The target is HyCI, a hydrogenase 3 maturation endopeptidase from a candidate division WOR-3 bacterium.

Target sequence: MAEITPASDLKTVILTVGNWERGDDGVGTRIAELLKKRNRTRAIIFDAGVVPENYLGPVIDARPDRVLIVDACLFNGEPGEFRVFDRAEFGNLMVAGFSTHNPPLSLVADLIHAETGAEIYLLGIRPKTATGNQLSPAVQAALEEIVSFIESWVFSD

Starting binder, an 85-residue minibinder: DRRDDDDDDDRERKRRLYREIVQQLLPWFEEFEDREDEDDEDDEDEERREVRRRLRRYLRFLLRMAEDNGDDELVEEIERLLDRL

Two binder helices meet a site where the target's nonpolar L56, I60, P103, L107 and L111 lie among acidic E53, D110 and E115. Every structure and effect on binding here comes from computation, not experiment. Each variant is compared with the reference, the best design so far.

## Positions 3 and 17

What follows from R to N at position 3, a loop residue without steady target contact, and L to S at position 17, which rests against target A114? The variant is predicted to bind better and becomes the reference. S17 only grazes A114, while binder W28, E31 and R35 pick up target H101. These distant gains may help, though neither substitution obviously explains them.

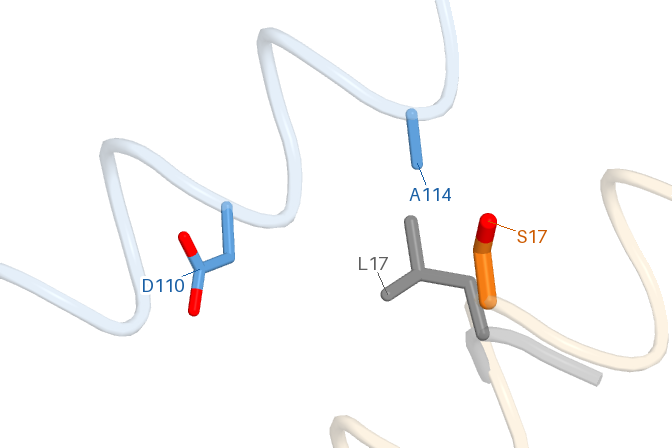
L to S at position 17 near target D110 and A114, with the old side chain gray, the new one orange and target residues blue. Dashes in these pictures mark polar contacts in a single prediction; the text follows the consensus of the predictions, so the two can differ.

## Positions 28 and 57

Binder W28 covers the target loop from T100 to P104, and R57 bonds to target E53 and N54. How do W to E at position 28 and R to N at position 57 fare? Predicted affinity is lower. E28 reaches only the two prolines, and N57 keeps just the N54 hydrogen bond. Glutamate probably cannot replace the ring's broad surface.

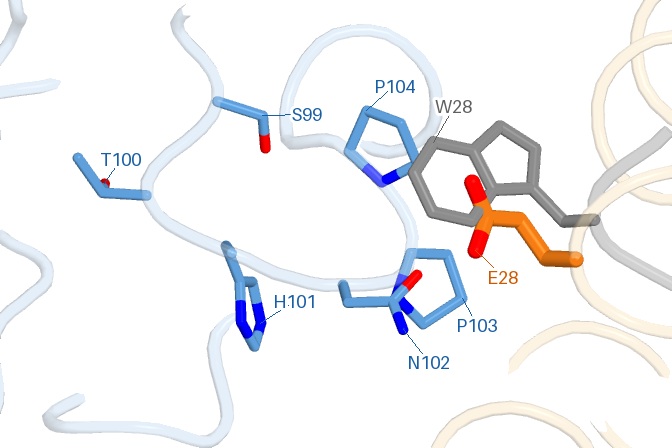
W to E at position 28 beside target S99 through P104.

## Positions 24 and 62

Binder Q24 brushes target L107 and D110, and L62 lies against target L111. What about Q to R at position 24 with L to Y at position 62? Predicted affinity falls sharply. R24 forms a salt bridge with D110 and Y62 hydrogen-bonds to the L107 backbone, but binder Y58 loses L111. The bulkier tyrosine may disturb its neighbours' packing.

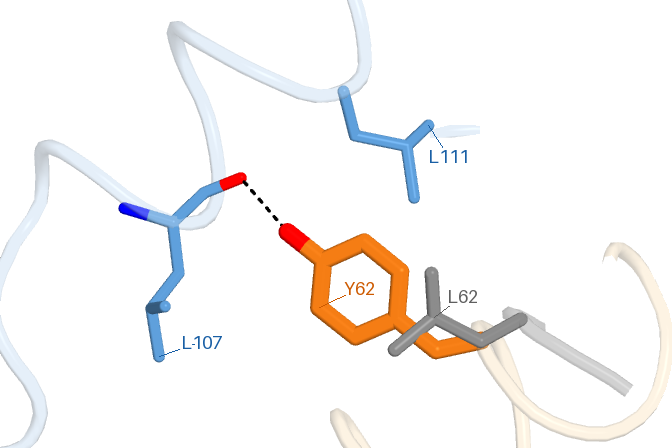
L to Y at position 62 with target L107 and L111.

## Positions 28 and 54

What if W to E at position 28, on the target loop, accompanies R to H at position 54, where arginine pairs with target E53? The variant is predicted to bind worse. H54 hydrogen-bonds to target E53 and N102, yet E28 again covers less of the loop, making tryptophan's removal the shared suspect.

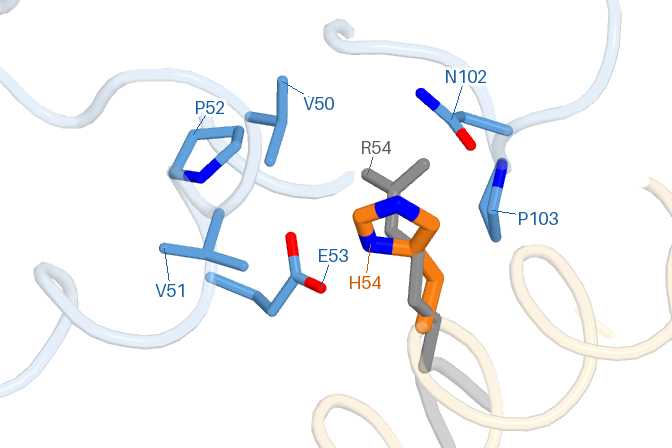
R to H at position 54 among target V51, E53, N102 and P103.

## Positions 18, 25, 31 and 65

Binder Y18 touches target L111, A114 and E115; L25 meets target P103, E31 target H101, and M65 target E115. What comes of Y to F at position 18, L to Q at position 25, E to R at position 31 and M to N at position 65? Together they are predicted to be very harmful. No reliable binding arrangement emerges, so the contacts cannot assign blame.

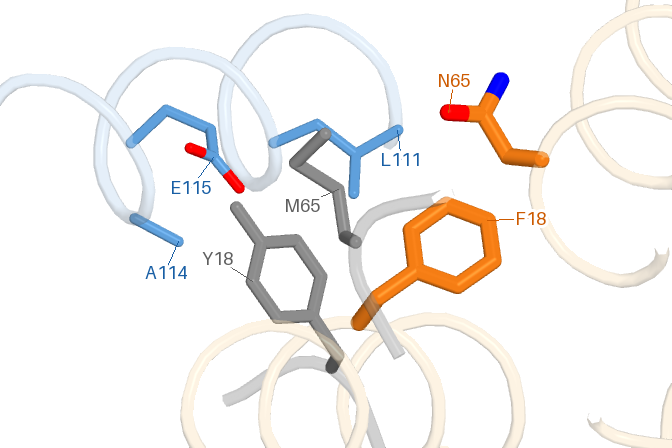
Y to F at position 18 and M to N at position 65 near target L111, A114 and E115.

## Positions 25, 31, 51 and 54

These binder positions touch target P103, H101, H101 and N102 (lightly), and E53, respectively. What happens with L to Q at position 25, E to D at position 31, V to F at position 51 and R to K at position 54? Predicted affinity is far lower, and the binder's placement is uncertain. Q25 recurs here, suggesting that a polar amide suits the proline contact poorly.

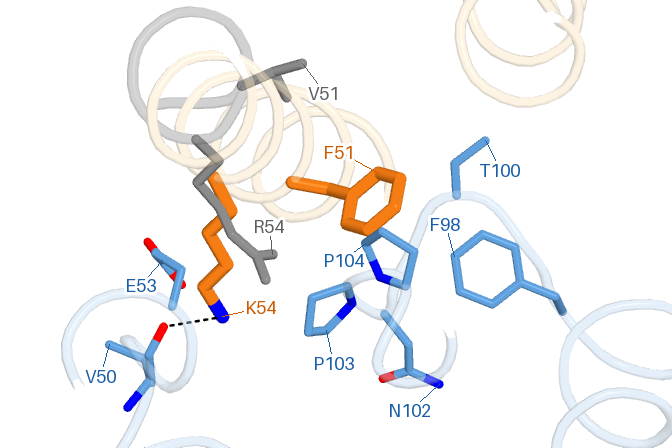
R to K at position 54 and V to F at position 51 near target E53, N102 and P103.

## Positions 35 and 58

Binder R35 hydrogen-bonds to target H101, while Y58 spans target E53, P103, L107, V108 and L111. How does the interface take R to E at position 35 and Y to E at position 58? The variant is predicted to bind much worse and has no dependable pose. Burying an acid among nonpolar residues, beside E53, is plausibly costly.

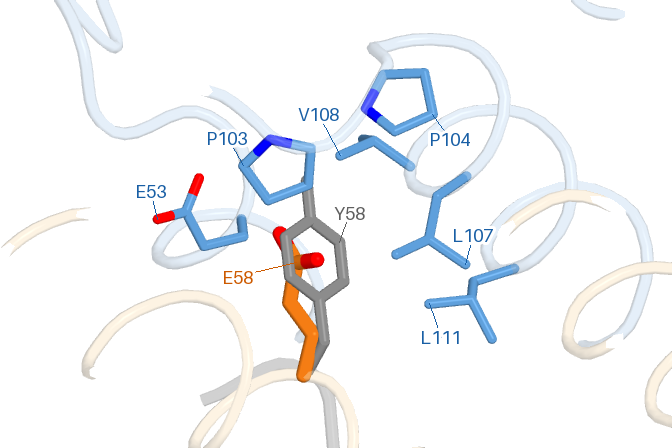
Y to E at position 58 among target E53, P103, L107, V108 and L111.

## Positions 21 and 58

What of I to F at position 21, which contacts target D110 and L111, and Y to L at position 58, over that same patch? The pair is predicted to be very harmful. F21 broadens its contacts, but L58 retains only target P103. Being nonpolar seems insufficient without the ring's reach.

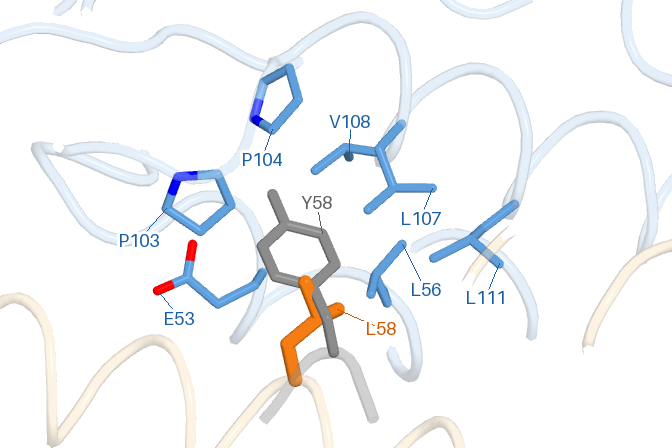
L replacing Y at position 58 near target P103, L107, V108 and L111.

## Positions 35 and 58 again

And R to N at position 35, facing target H101, with Y to R at position 58, facing the nonpolar patch? Predicted affinity drops steeply, and the complex cannot be modelled reliably. Three different replacements implicate the loss of binder Y58, although each comes with another substitution.

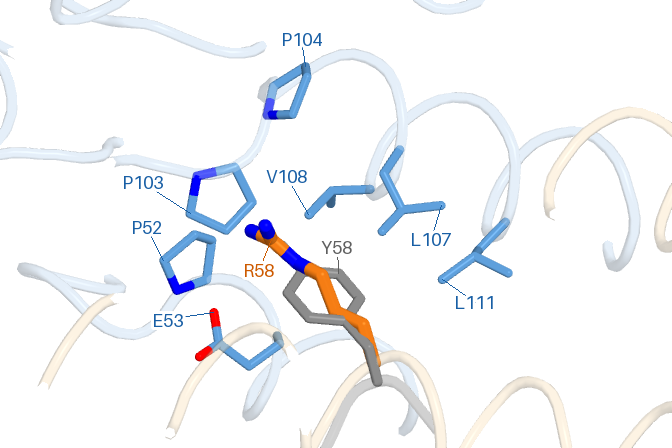
Y to R at position 58 near target E53, P103, L107 and L111.

## Positions 18, 54, 57 and 65

Binder Y18 and M65 both touch target E115, while R54 and R57 form salt bridges with target E53. What results from Y to R at position 18, R to H at position 54, R to N at position 57 and M to L at position 65? Predicted affinity is higher, and all four enter the reference.

R18 pairs with E115, and L65 rests against it. H54 and N57 hydrogen-bond to E53, H54 also meets target P103, and binder E50 gains a salt bridge to target R22. Compact polar groups may fit well around E53, though credit is shared. Their presence here strengthens the earlier case against E28.

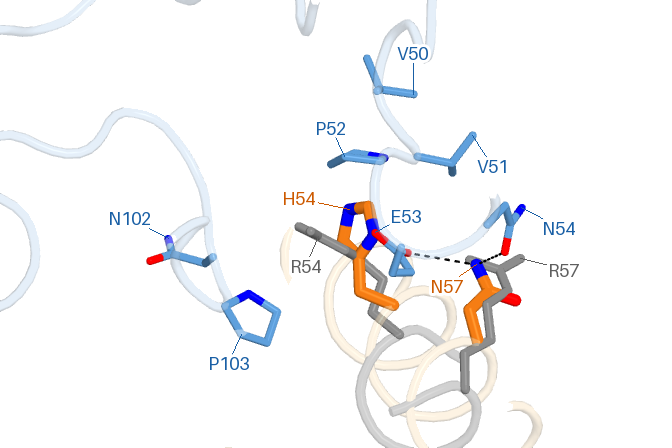
R to H at position 54 and R to N at position 57 near target E53, N54 and P103.

## Positions 18 and 50

Binder R18 pairs with target E115, and E50 with target R22. Where do R to Y at position 18 and E to Q at position 50 lead? The variant is predicted to bind worse. Y18 touches target L111 and hydrogen-bonds to E115, while Q50 has no lasting contact. Losing either charge pair could be responsible.

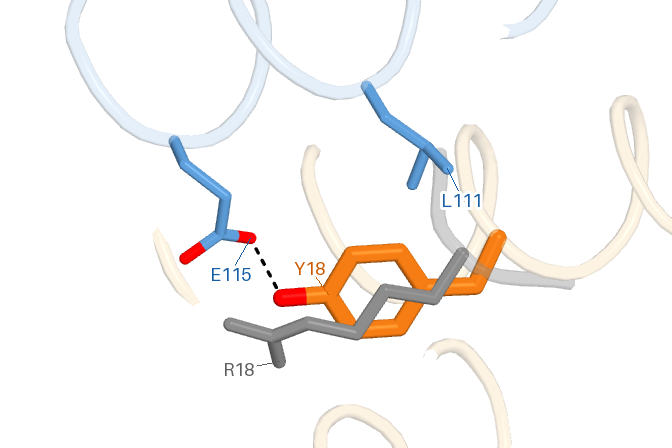
R to Y at position 18 with target L111 and E115.

## Positions 17 and 61

Binder S17 grazes target A114, and F61 sits against target L56, G57, I60 and L111. What do S to A at position 17 and F to W at position 61 do? They are predicted to be very harmful, leaving no trustworthy pose. Tryptophan may be too large for this hollow.

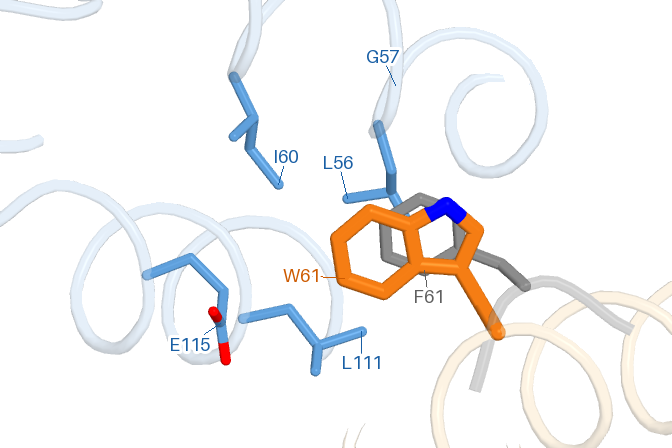
F to W at position 61 among target L56, G57, I60 and L111.

## Positions 21 and 57

Binder I21 touches target L107 and L111, and N57 hydrogen-bonds to target E53. How about I to L at position 21 and N to H at position 57? Predicted affinity is lower. L21 trades L107 for target D110, and H57 bonds to target N54 instead of E53. Both shifts may loosen the fit.

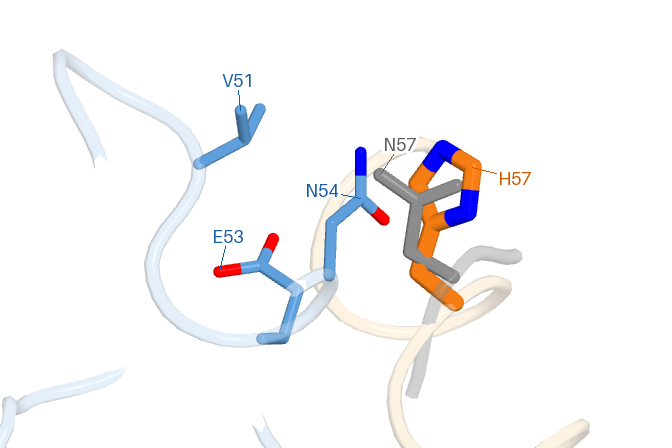
N to H at position 57 near target V51, E53 and N54.

## Positions 13 and 18

Binder R13 hydrogen-bonds to the backbone of target A114, and R18 pairs with target E115. What follows R to F at position 13 and R to D at position 18? The variant is predicted to bind far worse, with its placement unresolved. Phenylalanine's side chain cannot make that hydrogen bond, and aspartate probably repels E115.

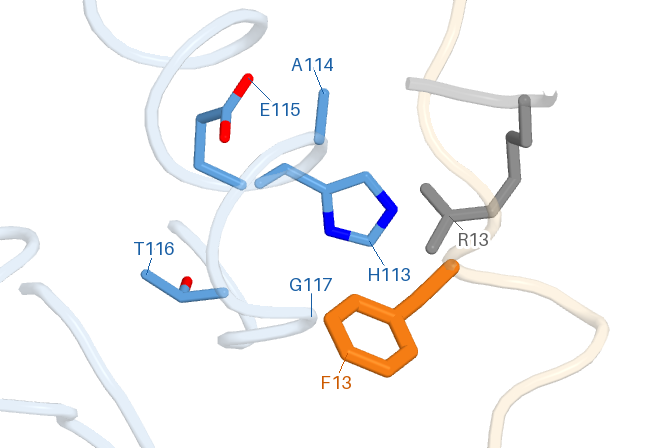
R to F at position 13, overlaid on the reference pose near target H113, A114 and E115.

## Positions 50 and 57

What about E to H at position 50, partner of target R22, and N to Y at position 57, partner of target E53? Predicted affinity is much lower. H50 merely brushes target N102, while Y57 lies against target V51, E53 and N54 without hydrogen-bonding. The added surface apparently fails to offset the lost polar contacts.

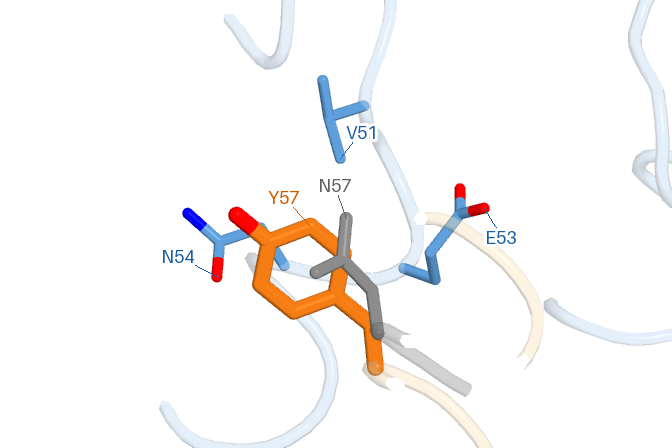
N to Y at position 57 near target V51, E53 and N54.

## Positions 32 and 55

Binder F32 has no regular target contact, and L55 only skims target P103. Do F to A at position 32 and L to V at position 55 matter? They are predicted to be helpful and join the reference. V55 still skims P103 and A32 stays clear, so contacts leave the gain unexplained. Binder E50 loses target R22, suggesting that bridge is dispensable.

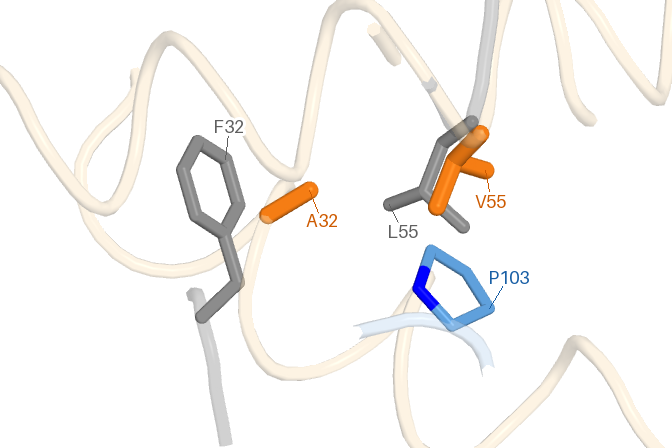
L to V at position 55 and F to A at position 32, with target P103.

## Positions 14, 18, 62 and 64

Binder K14 and R18 engage target E115, L62 meets target L111, and R64 has no steady contact. What comes of K to Y at position 14, R to Y at position 18, L to R at position 62 and R to D at position 64? Predicted affinity is far lower, and no convincing pose remains. Removing positive charges near E115 and placing one against L111 are both plausible causes.

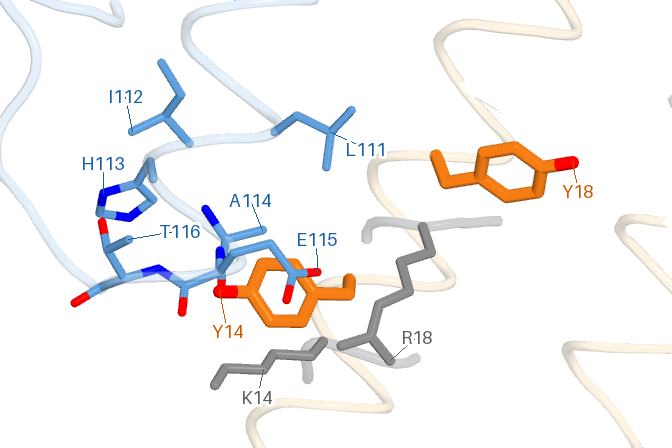
K to Y at position 14 and R to Y at position 18, overlaid on the reference pose near target L111, A114 and E115.

## What this target wants

The best design is the variant carrying A32 and V55, along with the earlier N3, S17, R18, H54, N57 and L65. It is predicted to bind far better than the start, with a confidently modelled interface.

Final sequence: DRNDDDDDDDRERKRRSRREIVQQLLPWFEEAEDREDEDDEDDEDEERREVRRHVRNYLRFLLRLAEDNGDDELVEEIERLLDRL

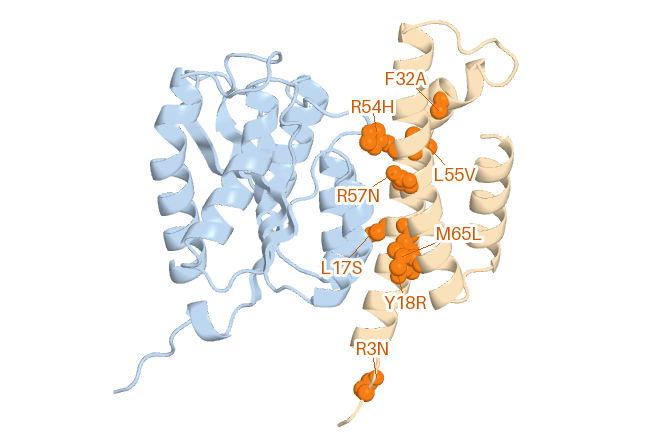
The final complex, with the target pale blue, the binder pale orange and side chains that differ from the start as orange spheres.

The predictions favor a nonpolar centre with well-fitted rings: binder W28 on the target's N102 to P104 loop, Y58 across target P103, L107 and V108, and F61 against target L56, I60 and L111. Aliphatic binder I21, L25 and L62 complete it. At the rim, they favor binder R13, K14 and R18 toward target A114 and E115, and compact hydrogen-bonding H54 and N57 toward target E53.

Since substitutions always come in groups, individual preferences remain inferences. The predictions argue against shrinking or charging the rings at binder positions 28 and 58, enlarging 61 or 62, making 25 polar, putting a ring at 57, or facing target E115 with an acid.